Tuning an antibody Fv against FlgN, one side chain at a time

The target is the flagellar protein FlgN: MAELERVLGAMNQINDRMLIAVRMVGEERNRQILTLRHDFATETGNLIGLLPGEKRLAARPQVFTEFQDRLAVIRRMLASHQSKWTIDDINRRRSEYLDSTRAVHGSIAEYLSWARKALRVH

The starting antibody Fv, with each chain numbered sequentially, is: VH: QVQLVQSGAEVKKPGASVKVSCKASGYTFTNHMIHWVRQAPGQGLEWMGYIFPGSGYTKYAQNFQDRVTMTRDTSISTAYMELSRLRSDDTAVYYCARFAFSSISSGGKSYWGQGTTVTVSS VL: DIVMSQSPSSLSASVGDRVTITCKSSQSLYLEIFERNALAWYQQKPGKSPKLLIYWASRRGSGVPDRFSGSGSGTDFTLTISSLQPEDFATYYCQQSYNAFTFGQGTKLEIK

Computed backbone of the complex, before any changes:
């Protein structure tokens, strides 16, 4: 119960930190991006593992379906973004990367806001 | 690819119980509700309840609350519906179903088992 | 429990006709967090499992012809078949998914 809220909160913090990290320069930016990608993937995995056991969502099947479907959408967007944007590609096309990052992580922020609100609805 | 395959037809006497199985394939069993719906001859569809296989959480329709038990075995991706103290008016086709509705994407679909005929007669 | 009432109980129509079936719920089906109404329509042919036609009141299910449309909100909902085809002979059910999964009593459509 508290673990689900912790995971969503962590994902939100990591998402915010990514938007800051991409404005850094040099090797420190590269290290931050890779660390934040790893940390976000870890917490996404924790989220996926928790959902089958979450009784609040099981009691509200329409909310549960939506929670999973929206998560799948942002996961596909993020996977596509990360596959396209290796560190070398980021260095070569920085402006295009920043635009893509804002779009993807904006969508993630919208999902996380929705998800936290959905857990409060009876 | 999603498939729900039910156990075979049953003939029972009044006062007995029946247990119908529903084996799921083509998706992650623990991530989606399984609903049970019955249809008496010449009659409409009657929702009986659902189980969430991830947690085992159940919700039953009020008029079945005291006679129905829904369970699952996650190791074989199979849901079960047991109806006790059978009466002649429990004669029906019993379906398991998965409802896949999304508010954000088009092309929602429902998946139904083939139905299990239960006949209750003296 | 939410009561779902369909009208008419049965009707007969010719190929090419516009057909309207209504469904009324005993309370609003509007889910604010989704900004949508939790209502679905199903088609069932004799001896077959039901098939989803419409969900969230107005969205067509996978592979559903565009002659099927859903409308309405709150407590009053409509399924429309704009040009009836011979394969549309079936019974039609509405279903609420607001807090349970209650079906209407059904509407039998016969083709003349």
């Amino acid at each position: 119960m508290a673990e689900l809220e912790r995971v969503l909160g962590a994902m939100n913090q990591i998402n915010d930190r990514m938007l800051i990290a991409v404005r850094m320069v040099g090797e420190e930016r590269n290290r931050q991006i890779l660390t934040l990608r790893h940390d976000f993937a870890t917490e996404t995995g924790n989220l996926i593992g928790l959902l089958p056991g979450e009784k609040r969502l099981a009691a509200r099947p329409q909310v549960f379906t939506e929670f999973q479907d929206r998560l799948a959408v942002i996961r596909r967007m993020l996977a596509s973004h990360q596959s396209k944007w290796t560190i070398d590609d980021i260095n070569r096309r920085r402006s295009e990367y920043l635009d893509s990052t804002r779009a993807v992580h904006g969508s993630i922020a919208e999902y996380l806001s929705w998800a936290r609100k959905a857990l409060r609805v009876h | 690819q999603v498939q729900l395959v039910q156990s075979g037809a049953e003939v029972k006497k009044p006062g007995a119980s029946v247990k119908v199985s529903c084996k799921a394939s083509g998706y992650t069993f623990t991530n989606h509700m399984i609903h049970w719906v019955r249809q008496a001859p010449g009659q409409g569809l009657e929702w009986m309840g659902y189980i969430f296989p991830g947690s085992g959480y159940t919700k039953y329709a009020q008029n079945f609350q005291d006679r129905v038990t829904m369970t699952r075995d996650t190791s074989i991706s199979t849901a079960y519906m047991e109806l006790s103290r059978l009466r002649s008016d429990d004669t029906a086709v019993y379906y398991c179903a998965r409802f896949a509705f999304s508010s954000i994407s088009s092309g929602g679909k429902s998946y139904w088992g083939q139905g299990t005929t239960v006949t209750v007669s003296s | 429990d939410i009561v779902m009432s369909q009208s008419p109980s049965s009707l007969s129509a010719s190929v090419g006709d516009r057909v309207t079936i209504t469904c009324k719920s005993s309370q609003s089906l509007y889910l604010e967090i989704f900004e949508r109404n939790a209502l679905a329509w199903y088609q069932q042919k004799p001896g077959k499992s039901p098939k989803l036609l419409i969900y969230w009141a107005s969205r067509r299910g996978s592979g559903v012809p565009d002659r099927f449309s859903g409308s309405g909100s709150g407590t009053d909902f409509t399924l429309t078949i704009s040009s009836l085809q011979p394969e549309d002979f079936a019974t039609y059910y509405c279903q609420q998914s607001y807090n349970a999964f209650t079906f209407g009593q059904g509407t039998k459509l016969e083709i003349k």

Nothing here is measured in a lab: every structure and every effect is a computational prediction.

The first mutant carries heavy-chain Tyr57Trp, and it comes out about level with the starting design in the prediction. Tyr57, in CDR-H2, rests against the target's Ala58 and Ala59. Tryptophan keeps both contacts and also reaches target Lys55, while light-chain Ser97 gains a backbone hydrogen bond to target Gln62. The extra contact brings no clear benefit, so the starting sequence remains the working design, the one each new mutant is built on and compared with.

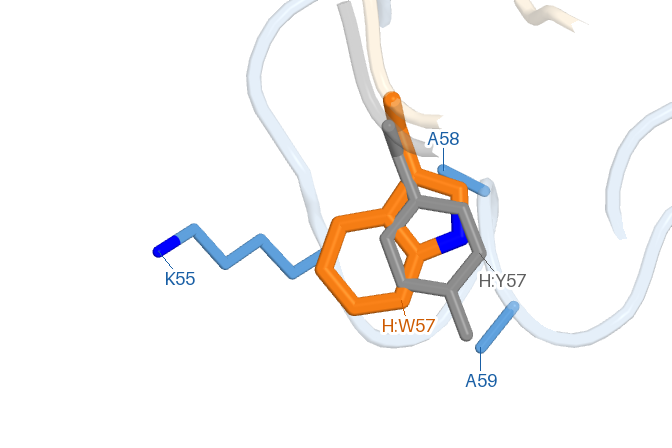
Heavy-chain Tyr57Trp, with the old side chain in gray, the new one in orange, and target Lys55, Ala58 and Ala59 in blue. In every panel, a dashed line is a polar contact in that particular model; the discussion ignores those that don't recur across predictions.

Heavy-chain Ser102Asn, in CDR-H3, comes out behind. The serine sits against target Asp69 and hydrogen bonds to it. With asparagine, the antibody cannot be placed on the target with confidence, so there are no new contacts to read. Asparagine can donate hydrogen bonds too, but its longer amide may not fit where a small hydroxyl does. Ser102 stays.

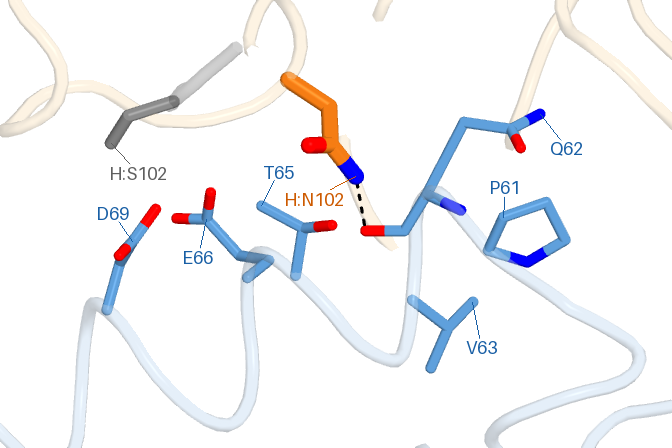
Heavy-chain Ser102Asn, with nearby target residues including Thr65, Glu66 and Asp69.

With heavy-chain Ser55Glu, the mutant falls far behind in the prediction. This CDR-H2 serine lies against target Gly53, and its backbone hydrogen bonds to the backbone of target Pro52. The glutamate version yields no reliable model of the complex. A plausible reading is that such a close approach between backbones leaves little room for a long, charged side chain. The working design keeps its serine.

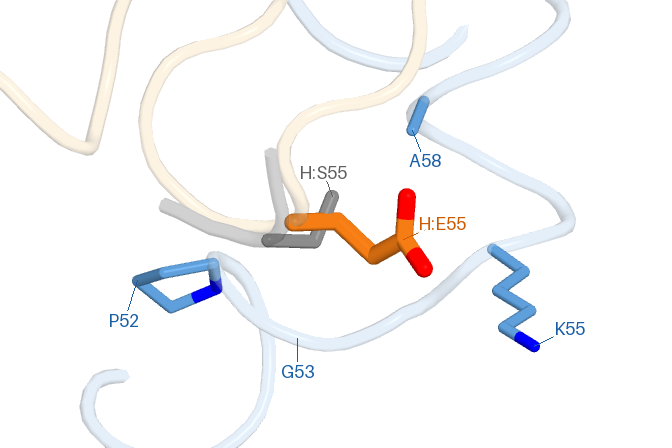
Heavy-chain Ser55Glu beside target Pro52, Gly53, Lys55 and Ala58.

Heavy-chain Phe52Leu, in the same loop, comes out ahead. Phenylalanine touches target Pro52, Ala58 and Phe64. Leucine lets go of the proline but keeps the other two, and over in CDR-H3, heavy-chain Ile104 picks up a contact with target Val73. The smaller side chain is still hydrophobic, so it may suit this nonpolar patch while letting the antibody settle more comfortably. Leu52 joins the working design.

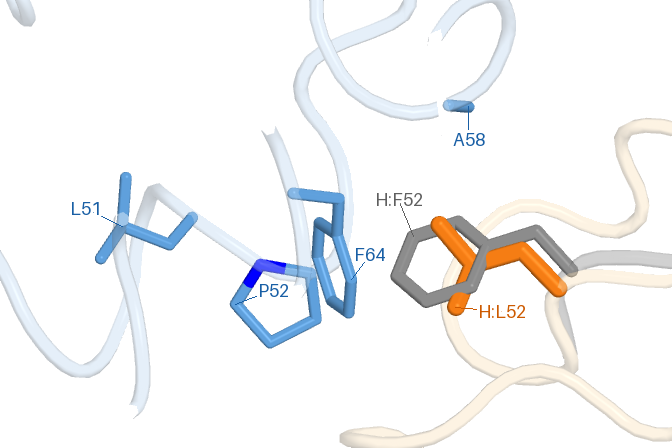
Heavy-chain Phe52Leu among target Leu51, Pro52, Ala58 and Phe64.

Heavy-chain Tyr57Trp returns, now alongside Leu52, and comes out behind. Here tryptophan touches only target Ala58 and Ala59, just as tyrosine does, and the contacts do not explain the drop. A substitution that is neutral in one background can evidently carry a cost in another. Tyr57 stays.

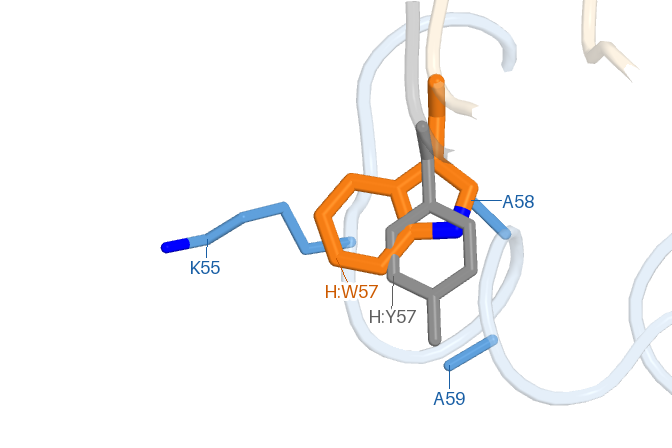
Heavy-chain Tyr57Trp in the Leu52 background, with target Lys55, Ala58 and Ala59.

In CDR-H1, heavy-chain Thr30Phe leaves the prediction about where it was. Threonine only grazes target Pro52, and the much larger phenylalanine does no more. Elsewhere, heavy-chain Ser103 gains a hydrogen bond to target Arg70, while heavy-chain Ile104 loses touch with target Asp69. Position 30 seems too peripheral for added bulk to matter, and the substitution is set aside.

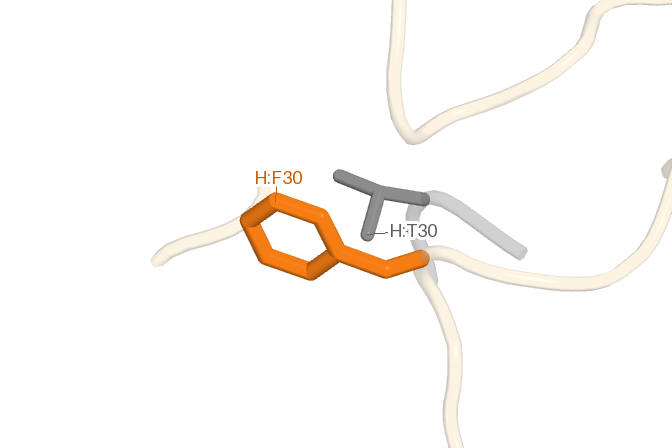
Heavy-chain Thr30Phe, with no target residue close enough to be drawn.

Light-chain Phe34Leu, in CDR-L1, comes out ahead of the working design. The phenylalanine lies against target Gln62, Val63 and Glu66, and leucine keeps Gln62 and Glu66. The surroundings shift as well. Light-chain Arg36 forms a salt bridge with target Glu66, though it also comes near the like charge of target Arg70. Heavy-chain Ser103 loses its hydrogen bonds to that glutamate, and heavy-chain Ile104 its contact with Arg70.

Removing the ring may make room for the charge pair, but with so many contacts changing together, that is only an inference. Leu34 is carried forward.

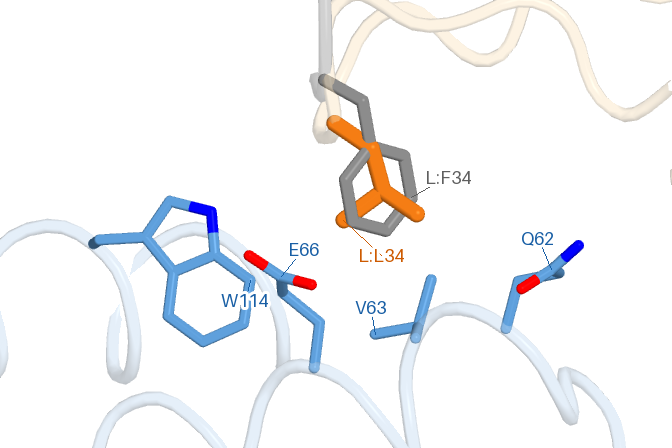
Light-chain Phe34Leu with target Gln62, Val63, Glu66 and Trp114.

The heavy-chain Tyr50Ile mutant lands behind in the prediction. Tyr50, in CDR-H2, does two jobs: it hydrogen bonds to the backbone of target Ala58 and leans on target Pro61. Isoleucine, shorter and without a hydroxyl, merely brushes Ala58. Target Glu66 also trades its salt bridge with light-chain Arg36 for hydrogen bonds with heavy-chain Ser103. The loss of tyrosine's reach and polar tip is the likely cost, and Tyr50 is retained.

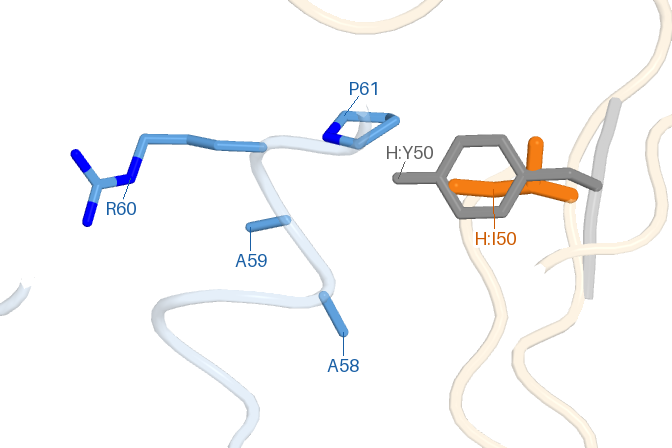
Heavy-chain Tyr50Ile next to target Ala58, Ala59, Arg60 and Pro61.

Light-chain Ile33Val comes out roughly even. This CDR-L1 isoleucine makes a backbone hydrogen bond to target Trp114 and nestles against Trp114, Lys117 and Ala118. Valine preserves the bond and most of the packing, exchanging Lys117 for target Val121. Either branched hydrophobic residue appears to serve, and the working design keeps Ile33.

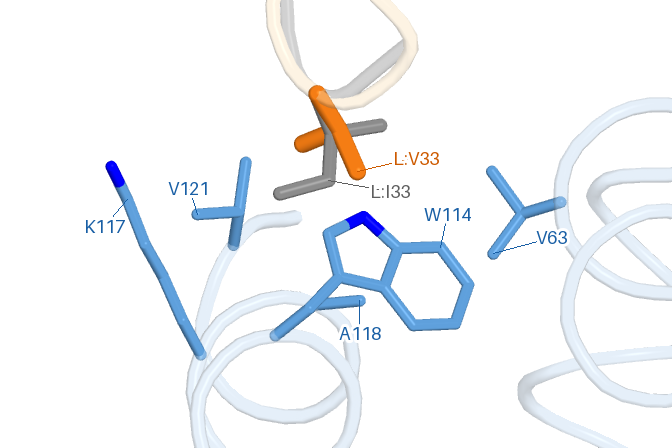
Light-chain Ile33Val with target Val63, Trp114, Lys117, Ala118 and Val121.

Heavy-chain Phe101His, in CDR-H3, also finishes about level. Both rings rest against target Gln62, and no other contact changes. Glutamine's amide can lie against either a nonpolar or a polar ring, which may be why the swap matters so little. The phenylalanine stays.

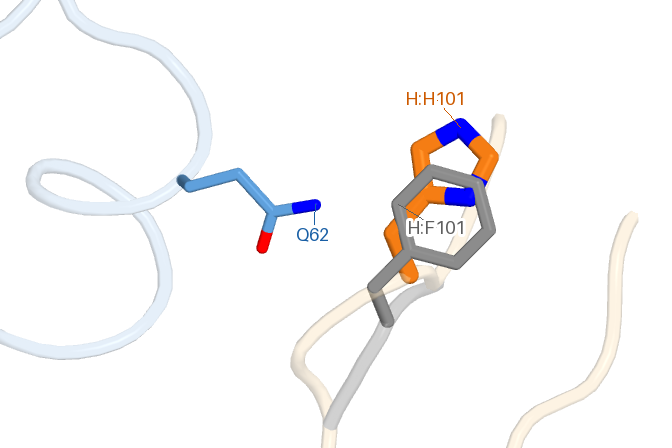
Heavy-chain Phe101His beside target Gln62.

Heavy-chain Leu52Lys comes out far behind the working design. Leucine touches target Ala58 and Phe64, whereas lysine holds on to Phe64 alone. Its heavy-chain neighbors suffer too: Met33 loses target Ala58, Tyr50 loses target Pro61, and Ser55 loses target Gly53. New contacts from light-chain Leu34 to target Val63 and Trp114 do not make up for it.

Burying a charge against a nonpolar surface is generally costly, and here it seems to loosen the whole patch. Of the three residues seen at this position, the compact hydrophobic one fares best, and Leu52 remains.

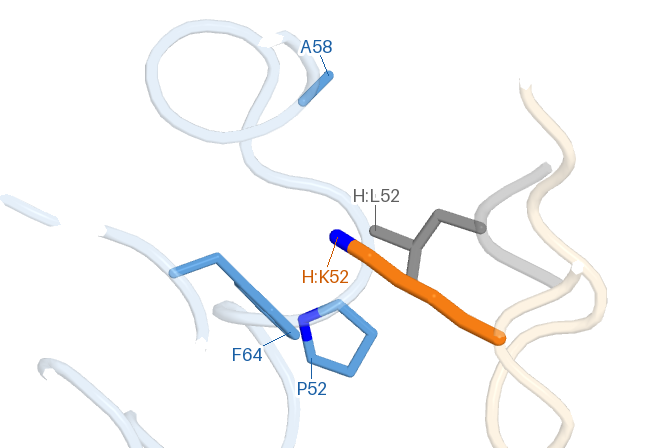
Heavy-chain Leu52Lys facing target Pro52, Ala58 and Phe64.

With heavy-chain Met33His, in CDR-H1, the mutant comes out far ahead in the prediction. Methionine fits against target Ala58, Pro61 and Phe64. Histidine keeps all of that and adds a hydrogen bond to the backbone of Ala58. Farther away, heavy-chain Ser103 gains hydrogen bonds to target Glu66 and Asp69, heavy-chain Ser102 loses its bond to Asp69, and light-chain Leu34 now touches target Val63.

Even a patch of nonpolar side chains can expose polar backbone groups. Histidine probably suits this one because its ring fills the space while offering a hydrogen bond donor that methionine lacks. His33 enters the working design.

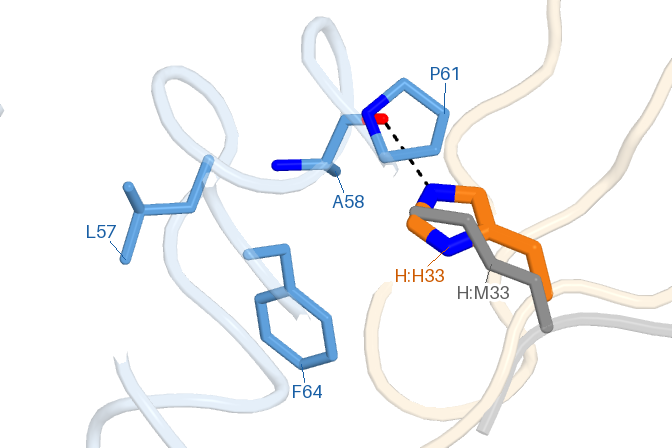
Heavy-chain Met33His among target Leu57, Ala58, Pro61 and Phe64.

Light-chain Ile33Val, repeated in this new background, is again about even. As before, the backbone hydrogen bond to target Trp114 survives, and valine touches target Val121 in place of Lys117. The repeat supports the idea that this position tolerates a slightly smaller side chain without profiting from it. Ile33 stays.

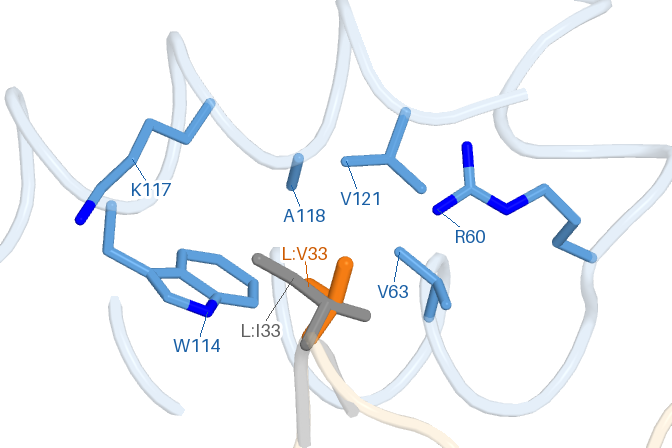
Light-chain Ile33Val, with target residues including Trp114, Lys117, Ala118 and Val121.

Light-chain Trp56Ser, in CDR-L2, comes out about level with the working design. Tryptophan lies against target Gln62, while serine makes no consistent contact. Meanwhile, heavy-chain CDR-H3 reshuffles: Phe101 gains target Pro61 and Thr65, and Ser102 recovers its hydrogen bond to target Asp69, but Ser103 loses its bonds to target Glu66 and Asp69, and Ile104 leaves target Val73. These changes may cancel out, or the tryptophan may simply contribute little. The substitution is not kept.

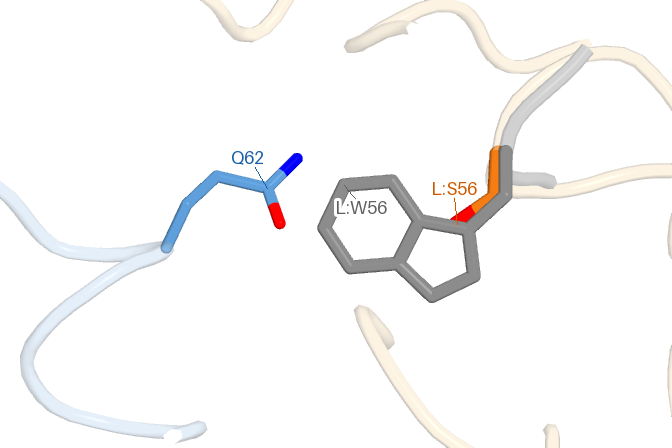
Light-chain Trp56Ser near target Gln62.

The best design overall combines heavy-chain Met33His and Phe52Leu with light-chain Phe34Leu. It comes out far ahead of the start in the prediction, with a confidently modeled interface.

Its sequence is: VH: QVQLVQSGAEVKKPGASVKVSCKASGYTFTNHHIHWVRQAPGQGLEWMGYILPGSGYTKYAQNFQDRVTMTRDTSISTAYMELSRLRSDDTAVYYCARFAFSSISSGGKSYWGQGTTVTVSS VL: DIVMSQSPSSLSASVGDRVTITCKSSQSLYLEILERNALAWYQQKPGKSPKLLIYWASRRGSGVPDRFSGSGSGTDFTLTISSLQPEDFATYYCQQSYNAFTFGQGTKLEIK

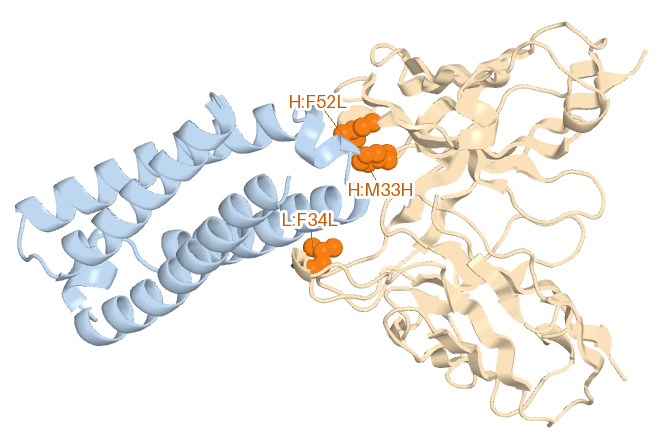
The whole final complex, with the target in pale blue, the antibody in pale orange, and the side chains that differ from the start as orange spheres.

What the predictions favor on FlgN centers on the target patch of Ala58, Pro61 and Phe64. It is best met by a compact hydrophobic residue at heavy-chain position 52, together with rings that both pack and hydrogen bond to the target backbone, as heavy-chain His33 and Tyr50 do. Small serines are favored at heavy-chain positions 55 and 102, while heavy-chain Ser103 supplies hydrogen bonds to the target's acidic Glu66 and Asp69. On the light chain, leucine is preferred to phenylalanine at position 34, beside target Gln62 and Glu66, and either isoleucine or valine at position 33 covers target Trp114 and Ala118.

The predictions argue most strongly against lysine at heavy-chain position 52 and glutamate at 55. On the same chain, they also disfavor isoleucine at 50 and asparagine at 102. Extra aromatic bulk earns nothing at heavy-chain position 30 and can cost at 57, so a close fit with well-placed hydrogen bonds looks more useful on this target than a bigger side chain.